The target was a DUF1801 domain-containing protein from Rhodobacterales.

Target sequence: MIAFAGHDAYLATRPAAQQVALSDLRTRIARIIPQAEEVISYAMPGFRLGRRVIAGYAGFARNCGYYPHSGKILPQFAAELTAAGFRFTPGALQFTPDHPIPDDLLARLIAARLAEADAHP

Starting binder sequence: QEEEEEEEEEEEARAKAQSLEEPLRKGPDADILAFLRALIREYEENGNEAAAQILVDLLKKFQ

Predicted complex (target, then binder):
């Protein structure tokens, strides 16, 4: 059974284009929430504040994903996500190395998740 | 090449299923179910029916 020791170990197993795209996303998330702990959760990279994973990322055969670990965040951004050409569900925002999540959008997604977590301690 | 990618995805899907069992057993809430469904969609859209089925079977246990 696959068990990753951390984000570096996970990223080392990804194809080169995904390693670059996911490493960039990791760096950007860490900048936005420097107090978060890097964890492996559900066999994929995550960022934890306290006992909650508030952001995660992963690579798949044909795309990458961003996971807010809440079904209530991405629907709030549905019109903007659609207009910007992103596919999503309540649980995942899909992206590719050629079409990354913009900085401003990423910051607002994380801010919305943090606000939700603060409202439900 | 394609077979290796699908095999890797299946192994990862099994690891995800294993790690999701305890949270789901303790009480499936809407947030963890949204996450599980999103993972199923990833594998389905990538054409990896075996990986998707692993997680579909997990979802069925808790519905």
């Amino acid at each position: 059974m696959i068990a990753f020791a951390g984000h570096d170990a996970y990223l080392a197993t990804r194809p080169a284009a995904q390693q670059v795209a996911l490493s960039d996303l990791r760096t950007r998330i860490a900048r936005i929430i420097p107090q978060a702990e890097e964890v492996i959760s559900y066999a994929m990279p995550g960022f934890r504040l306290g006992r909650r994973v508030i952001a995660g990322y992963a690579g798949f055969a044909r795309n990458c994903g961003y996971y807010p670990h809440s079904g209530k965040i991405l629907p709030q951004f549905a019109a903007e996500l659609t207009a910007a050409g992103f596919r999503f569900t309540p649980g995942a925002l899909q992206f590719t190395p050629d079409h990354p999540i913009p900085d401003d959008l990423l910051a607002r997604l994380i801010a919305a998740r943090l606000a939700e977590a603060d409202a439900h301690p | 090449q394609e077979e290796e990618e699908e095999e890797e995805e299946e192994e990862e899907a099994r690891a995800k299923a294993q790690s999701l069992e305890e949270p789901l057993r303790k009480g499936p809430d809407a947030d963890i179910l949204a996450f599980l469904r999103a993972l199923i969609r990833e594998y389905e859209e990538n054409g990896n029916e075996a990986a998707a089925q692993i997680l579909v079977d997990l979802l069925k246990k808790f519905q």

All structures and binding outcomes described here were computed predictions, not measurements.

## Variant 1

The binder first received Glu9→Tyr + Tyr43→Trp + Glu45→Leu. Glu9 had hydrogen-bonded to the target's Ala61 backbone, Tyr43 had rested on target Phe60, and Glu45 had formed a salt bridge with target Arg87 and a hydrogen bond with Gln94. The variant ranked far worse than the start and could not be placed confidently. Leucine cannot make glutamate's polar bonds, which may have contributed.

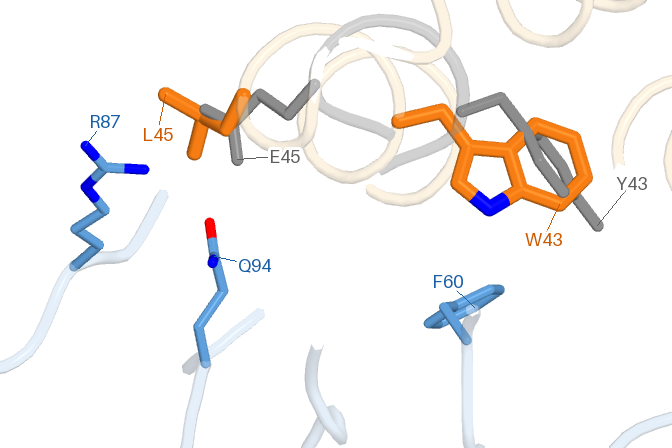
Glu45→Leu and Tyr43→Trp, with old side chains gray, new ones orange, and target Phe60, Arg87 and Gln94 blue. Here and below, any dashes link polar atoms that lie close in one sampled model; the description keeps to bonds found in a majority of the models.

## Variant 2

Asp31→Glu + Ala38→Ile + Arg41→Tyr + Glu45→Tyr altered the binder's second helix. On the target, Asp31 had engaged Ser70, Gly71 and Lys72; Ala38, Gly91 and Ala92; Arg41, Phe88 and Thr89; and Glu45, Arg87 and Gln94. Predicted binding fell sharply. The bulkier residues at 38, 41 and 45 all found contacts, but Glu31 only grazed target His69. Losing the salt bridges to Lys72 and Arg87 probably outweighed the new packing.

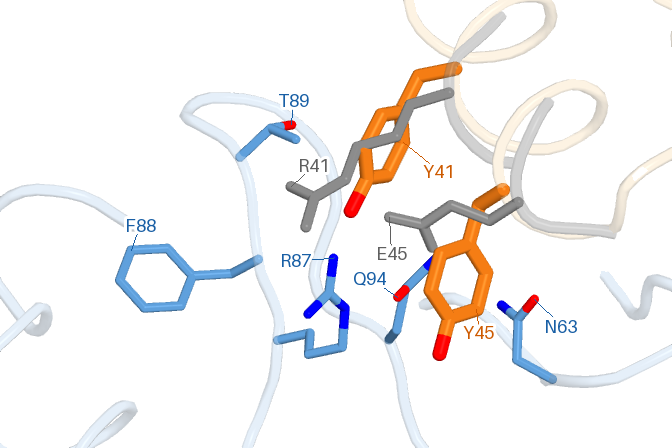
Arg41→Tyr and Glu45→Tyr near target Arg87, Thr89 and Gln94.

## Variant 3

In Glu8→Phe + Ala15→Phe + Glu45→Gln, Glu8 had lacked a steady partner, Ala15 had touched target Met1, and Glu45 had paired with target Arg87. The combination ranked far worse, with no reliable placement. Crowding at position 15 or the lost charge at 45 could have been responsible.

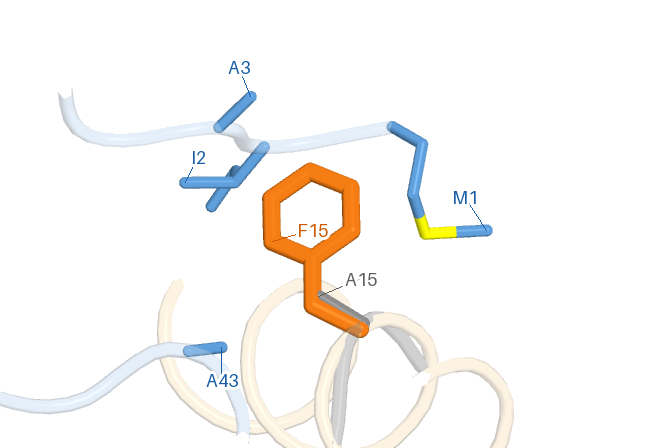
Ala15→Phe overlaid on the earlier pose, near target Met1 and Ile2.

## Variant 4

Lys16→His + Glu42→Gly + Tyr43→Asp came next. Lys16 had lain against target Met44 and Tyr43 against Phe60, while Glu42 had hydrogen-bonded to target Asn63, Tyr67 and Gln94. The substitutions were predicted to impair binding severely. No dependable complex emerged, plausibly because glycine removed those side-chain bonds and aspartate suited the nonpolar Phe60 ring poorly.

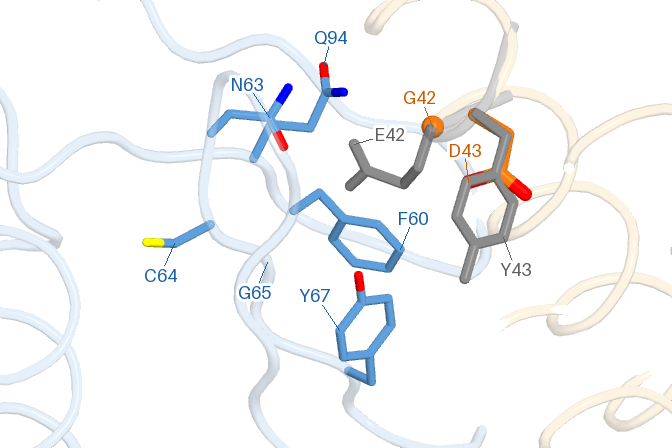
Glu42→Gly and Tyr43→Asp overlaid on the earlier pose, near target Phe60, Asn63 and Tyr67.

## Variant 5

Ser19→Pro + Asp31→Leu + Ala34→Leu replaced residues that had met target Tyr42, the Ser70–Lys72 loop and Pro90, respectively. This design ranked far worse, and its position was uncertain. Proline may have distorted the first helix, and Leu31 could not supply aspartate's polar bonds.

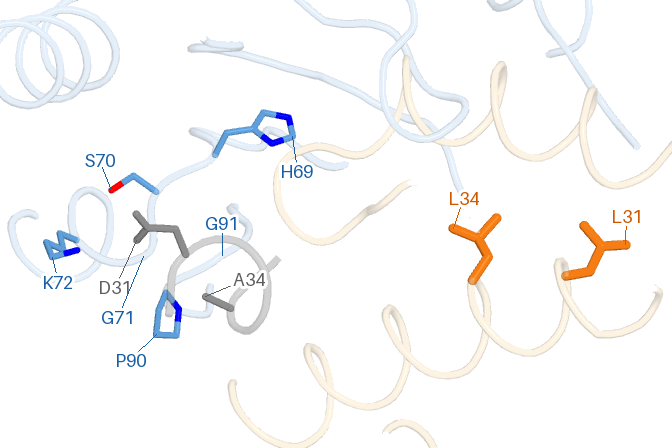
Asp31→Leu and Ala34→Leu overlaid on the earlier pose, near target Ser70, Lys72 and Pro90.

## Variant 6

Before Glu2→Val + Arg14→Met + Tyr43→Phe, the binder's Glu2 had made no steady contact, its Arg14 had touched target Met1, and its Tyr43 target Phe60. Predicted binding was much poorer, with no clear docking. Phenylalanine keeps the aromatic ring, so the contacts did not readily explain so large a loss.

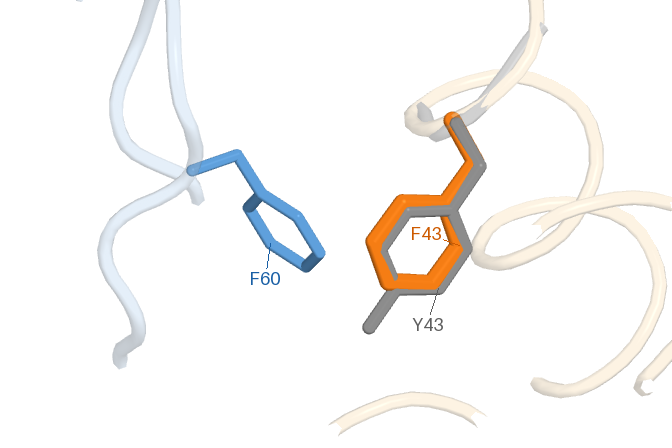
Tyr43→Phe overlaid on the earlier pose, beside target Phe60.

## Variant 7

Glu5→Thr + Arg14→Val + Ala38→Ser changed an unengaged glutamate, the arginine against target Met1, and the alanine against target Gly91 and Ala92. The variant ranked worse. Thr5 reached target Ala61 and Ser38 kept alanine's partners, but binder positions 14 and 15 both let go of Met1, and Arg41 lost its bond to the target's Phe88 backbone. Those losses may explain the decline.

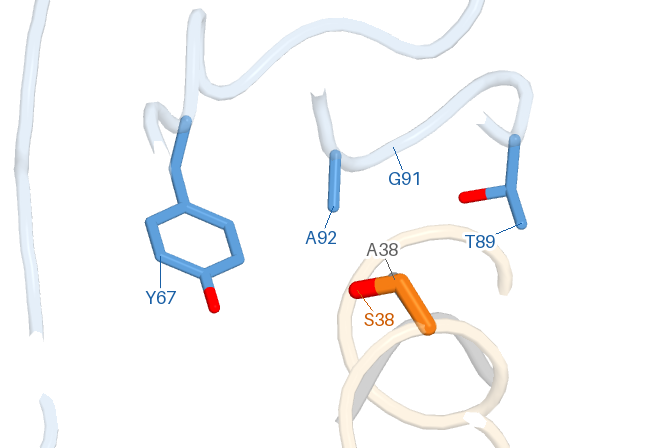
Ala38→Ser beside target Gly91 and Ala92.

## Variant 8

Ser19→Leu + Phe35→Asn + Tyr43→Met + Glu45→Ser included the phenylalanine nestled among target Tyr42, Met44, Tyr67 and His69. The other residues had met target Tyr42, Phe60 and Arg87, respectively. The result ranked far worse and lacked a trustworthy pose. Small, polar asparagine probably could not fill that largely aromatic site, although its effect was not isolated.

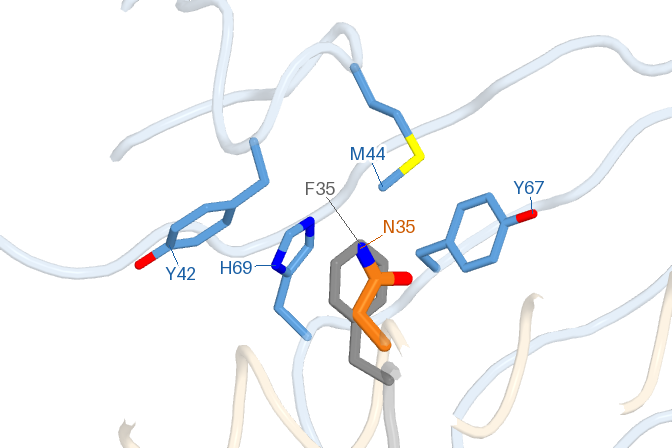
Phe35→Asn among target Tyr42, Met44, Tyr67 and His69.

## Variant 9

Lys16→Ile + Asp31→Glu + Glu42→Trp replaced the binder's partners for target Met44, for Lys72, and for Asn63, Tyr67 and Gln94. Modelled binding deteriorated greatly, leaving the complex unresolved. Tryptophan was probably too bulky for the site and unable to reproduce glutamate's hydrogen bonds.

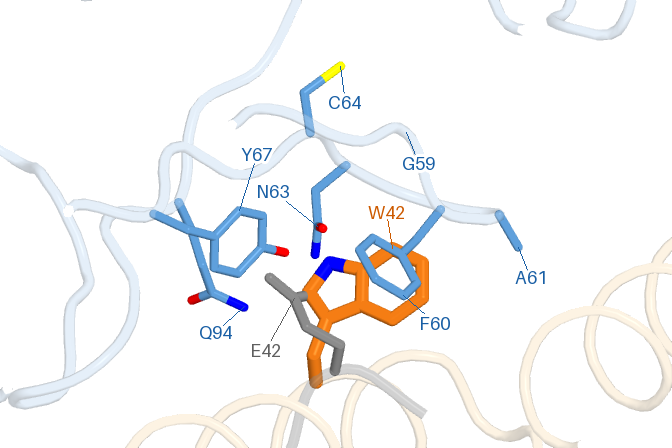
Glu42→Trp overlaid on the earlier pose, near target Asn63, Tyr67 and Gln94.

## Variant 10

Glu9→Trp + Ala38→Leu + Leu39→Tyr + Arg41→Tyr changed residues whose target partners had included Ala61, Gly91, Tyr67 and Thr89, respectively. It ranked worse. The binder shifted: Trp9 reached target Pro15 and Phe60, Leu38 met target Met44 and Tyr67, and Tyr39 hydrogen-bonded to the target backbone from Tyr42 to Met44. However, first-helix contacts with target Met1, Ile2 and Tyr42 were lost, suggesting that added bulk bought local contacts at the expense of overall fit.

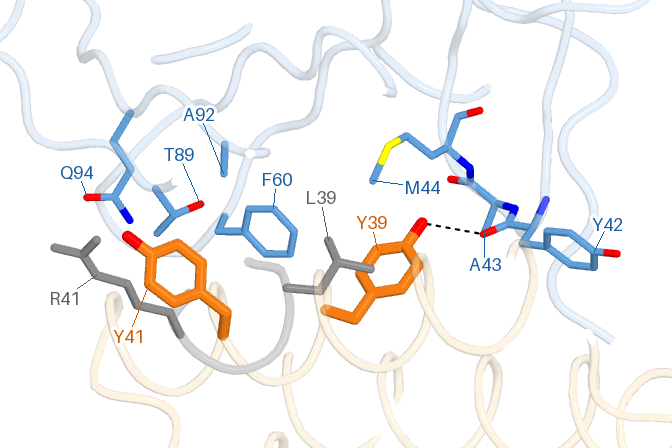
Leu39→Tyr and Arg41→Tyr near target Tyr42, Met44, Phe60 and Thr89.

## Variant 11

In Glu9→Arg + Ile32→Val + Tyr43→Val, the original residues had bonded to the target's Ala61 backbone, brushed its Tyr42 and leaned on its Phe60. A large impairment of binding was predicted, with no settled pose. Valine is short and a poor helix former, so it may have served badly at 43; the charge reversal at 9 was another suspect.

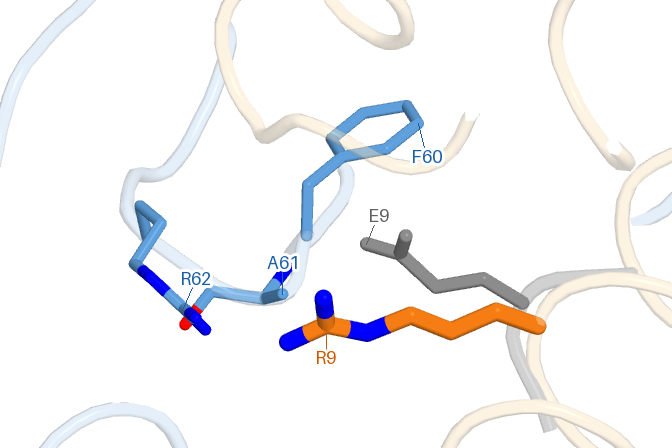
Glu9→Arg overlaid on the earlier pose, near target Phe60, Ala61 and Arg62.

## Variant 12

Glu12→Asp + Leu20→Ala + Glu42→Val + Glu45→Val shortened four binder side chains. Glu12 had formed a salt bridge with the target's Arg14, Leu20 had touched target Tyr42, and Glu42 and Glu45 had made the polar bonds around target Gln94. The variant ranked far worse and could not be positioned reliably, perhaps because the valines could not sustain that network.

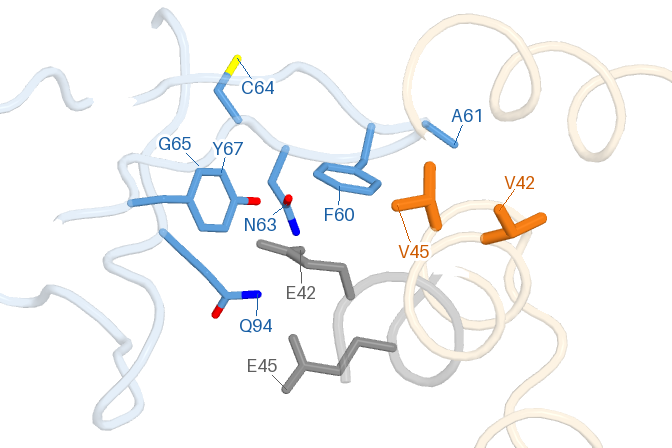
Glu42→Val and Glu45→Val overlaid on the earlier pose, near target Asn63, Tyr67 and Gln94.

## Variant 13

Glu11→Leu + Ala15→Tyr + Leu20→Phe + Arg41→Met replaced residues lying against target Ile2, Met1, Tyr42 and Thr89, respectively. Predicted binding dropped steeply. Tyr15 covered Met1 and Ile2, Phe20 kept Tyr42 and Met41 kept Thr89, but binder positions 11 and 14 disengaged and the bond to target Phe88 disappeared. These modest changes did not fully explain the drop.

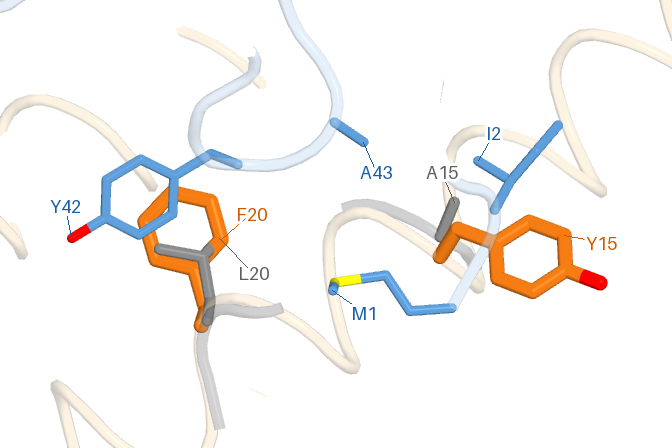
Ala15→Tyr and Leu20→Phe near target Met1, Ile2 and Tyr42.

## Variant 14

Glu2→Arg + Glu11→Leu + Asp31→Glu + Tyr43→Leu involved one unengaged position and the partners of target Ile2, the Ser70–Lys72 loop and Phe60. It ranked far worse, without a credible placement. All three variants carrying Glu31 had fared badly, hinting that side-chain length mattered there as well as charge, though each carried other substitutions.

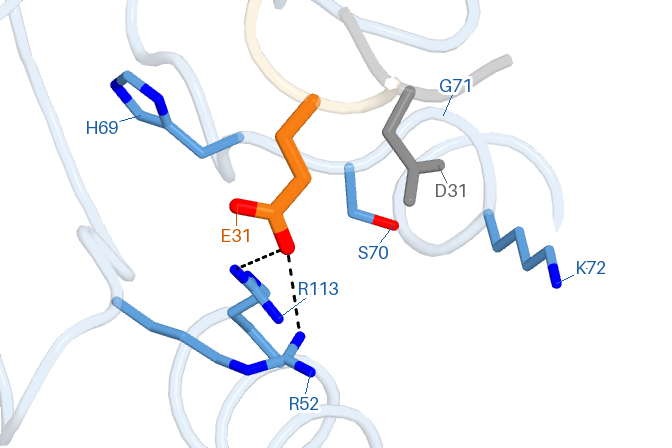
Asp31→Glu near target Ser70, Gly71 and Lys72.

## Variant 15

With Glu5→Asp + Tyr43→Leu + Glu45→Asp, the binder changed at unengaged Glu5, at its contact with target Phe60, and at its bonds to target Arg87 and Gln94. The design ranked far worse. Leu43 and Asp45 kept those partners, yet neighbouring Arg41, Glu42 and Asn46 lost links to target Phe88, Asn63 and Ala61. The shorter side chains may have subtly reseated the helix.

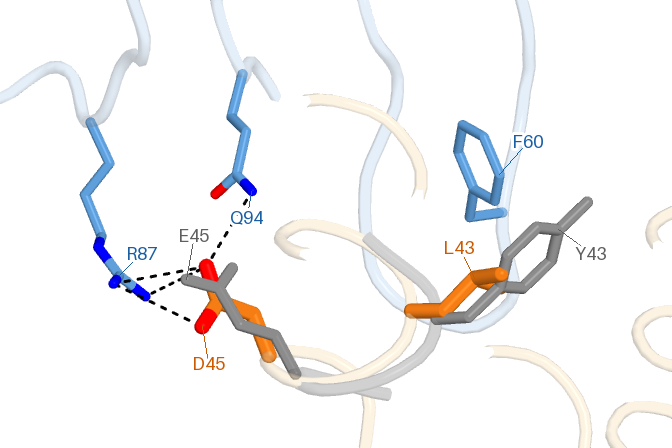
Glu45→Asp and Tyr43→Leu near target Phe60, Arg87 and Gln94.

## Variant 16

Ala38→Gly + Arg41→Glu + Glu42→Gln clustered on the second helix. Ala38 had touched target Gly91 and Ala92, Arg41 had bonded to target Phe88 while close to the positively charged Arg87, and Glu42 had bonded to target Asn63, Tyr67 and Gln94. The set was predicted to improve binding and was carried forward as the best design so far.

Gln42 kept the Asn63 and Tyr67 bonds and exchanged the Gln94 bond for one to the target's Cys64 backbone, an option for an amide, which can donate hydrogen bonds. Glu41 still touched target Thr89, while Gly38 made only faint contact. Relief of charge repulsion and the new bond were both plausible causes, but could not be separated.

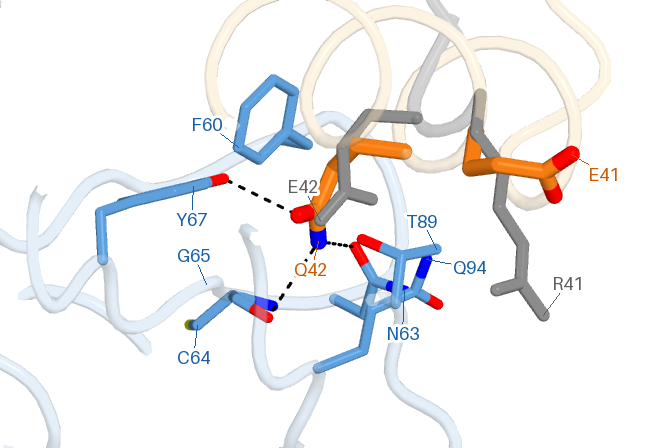
Glu42→Gln and Arg41→Glu near target Asn63, Cys64, Tyr67 and Thr89.

## Variant 17

Leu20→Val + Asp31→Pro + Leu39→Phe + Gln42→Arg were made on variant 16. The old residues had engaged the target at Tyr42, the Ser70–Lys72 loop, Tyr67 and the site around Asn63, respectively. This ranked far worse than the best design so far, and no convincing complex formed. Arginine may have overfilled glutamine's site, while proline could not replace aspartate's polar contacts.

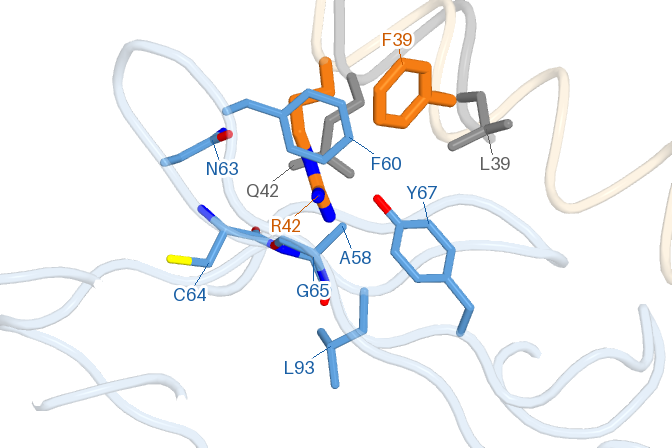
Gln42→Arg and Leu39→Phe overlaid on the earlier pose, near target Phe60, Asn63 and Tyr67.

## Variant 18

Gln1→Ser + Leu20→Phe + Pro23→Lys + Ile32→Ala were also made on variant 16, where Gln1 had no steady partner and the other three had rested against target Tyr42. The variant ranked better, and its substitutions were kept. Phe20 and Lys23 stayed against Tyr42 as Ala32 largely withdrew. Binder Ser19 gained a hydrogen bond to that tyrosine's backbone, and Leu39 reached target Met44. Removing a helical proline and redistributing bulk may have improved the fit. Phe20 had also appeared in the much poorer variant 13, so it could not be credited alone.

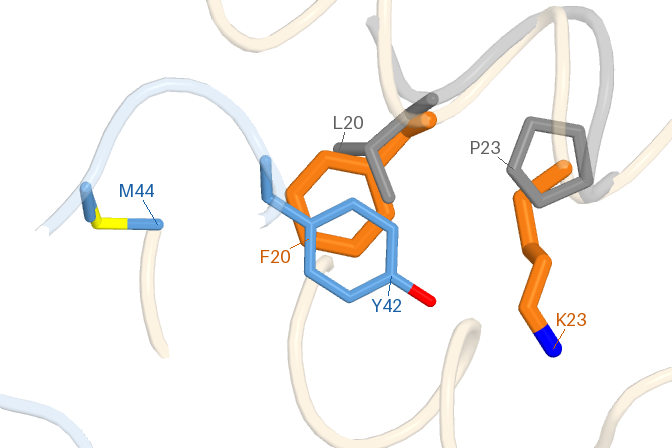
Leu20→Phe and Pro23→Lys near target Tyr42 and Met44.

## What the target wanted

Variant 18 was the best overall, ranking far better than the start with a confidently predicted interface. It carried Gln1→Ser + Leu20→Phe + Pro23→Lys + Ile32→Ala + Ala38→Gly + Arg41→Glu + Glu42→Gln.

Final binder sequence: SEEEEEEEEEEEARAKAQSFEEKLRKGPDADALAFLRGLIEQYEENGNEAAAQILVDLLKKFQ

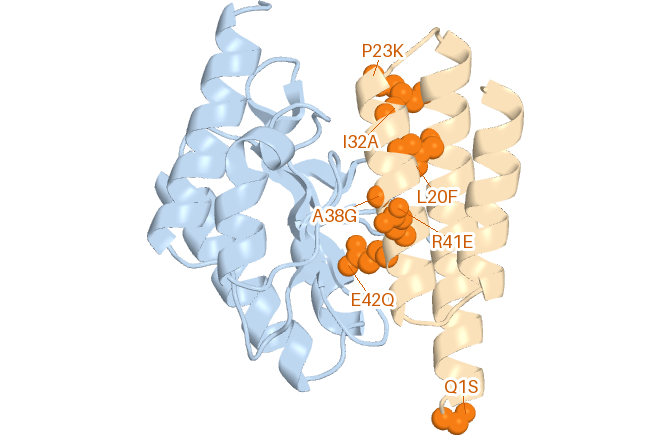
The final complex, with the target pale blue, the binder pale orange and side chains that differ from the start as orange spheres.

Because substitutions always came in groups, preferences at single positions remained inferences. The predictions favored a hydrophobic centre of binder Phe35, Leu39 and Tyr43 over target Met44, Phe60 and Tyr67, with Ser19, Phe20 and Lys23 gathered around target Tyr42. Around it they favored closely fitted polar residues: a short aspartate at 31 for the target's Gly71 backbone, glutamine at 42 for its Asn63, Cys64 and Tyr67, and glutamates at 12 and 45 for its Arg14 and Arg87. A tiny residue at 38 and an acidic one at 41 accompanied improvement.

The predictions disfavored every design that replaced binder Asp31, Phe35, Tyr43 or Glu45, even with a close chemical relative, as well as those that enlarged positions 38 or 39 or put anything but glutamate or glutamine at 42.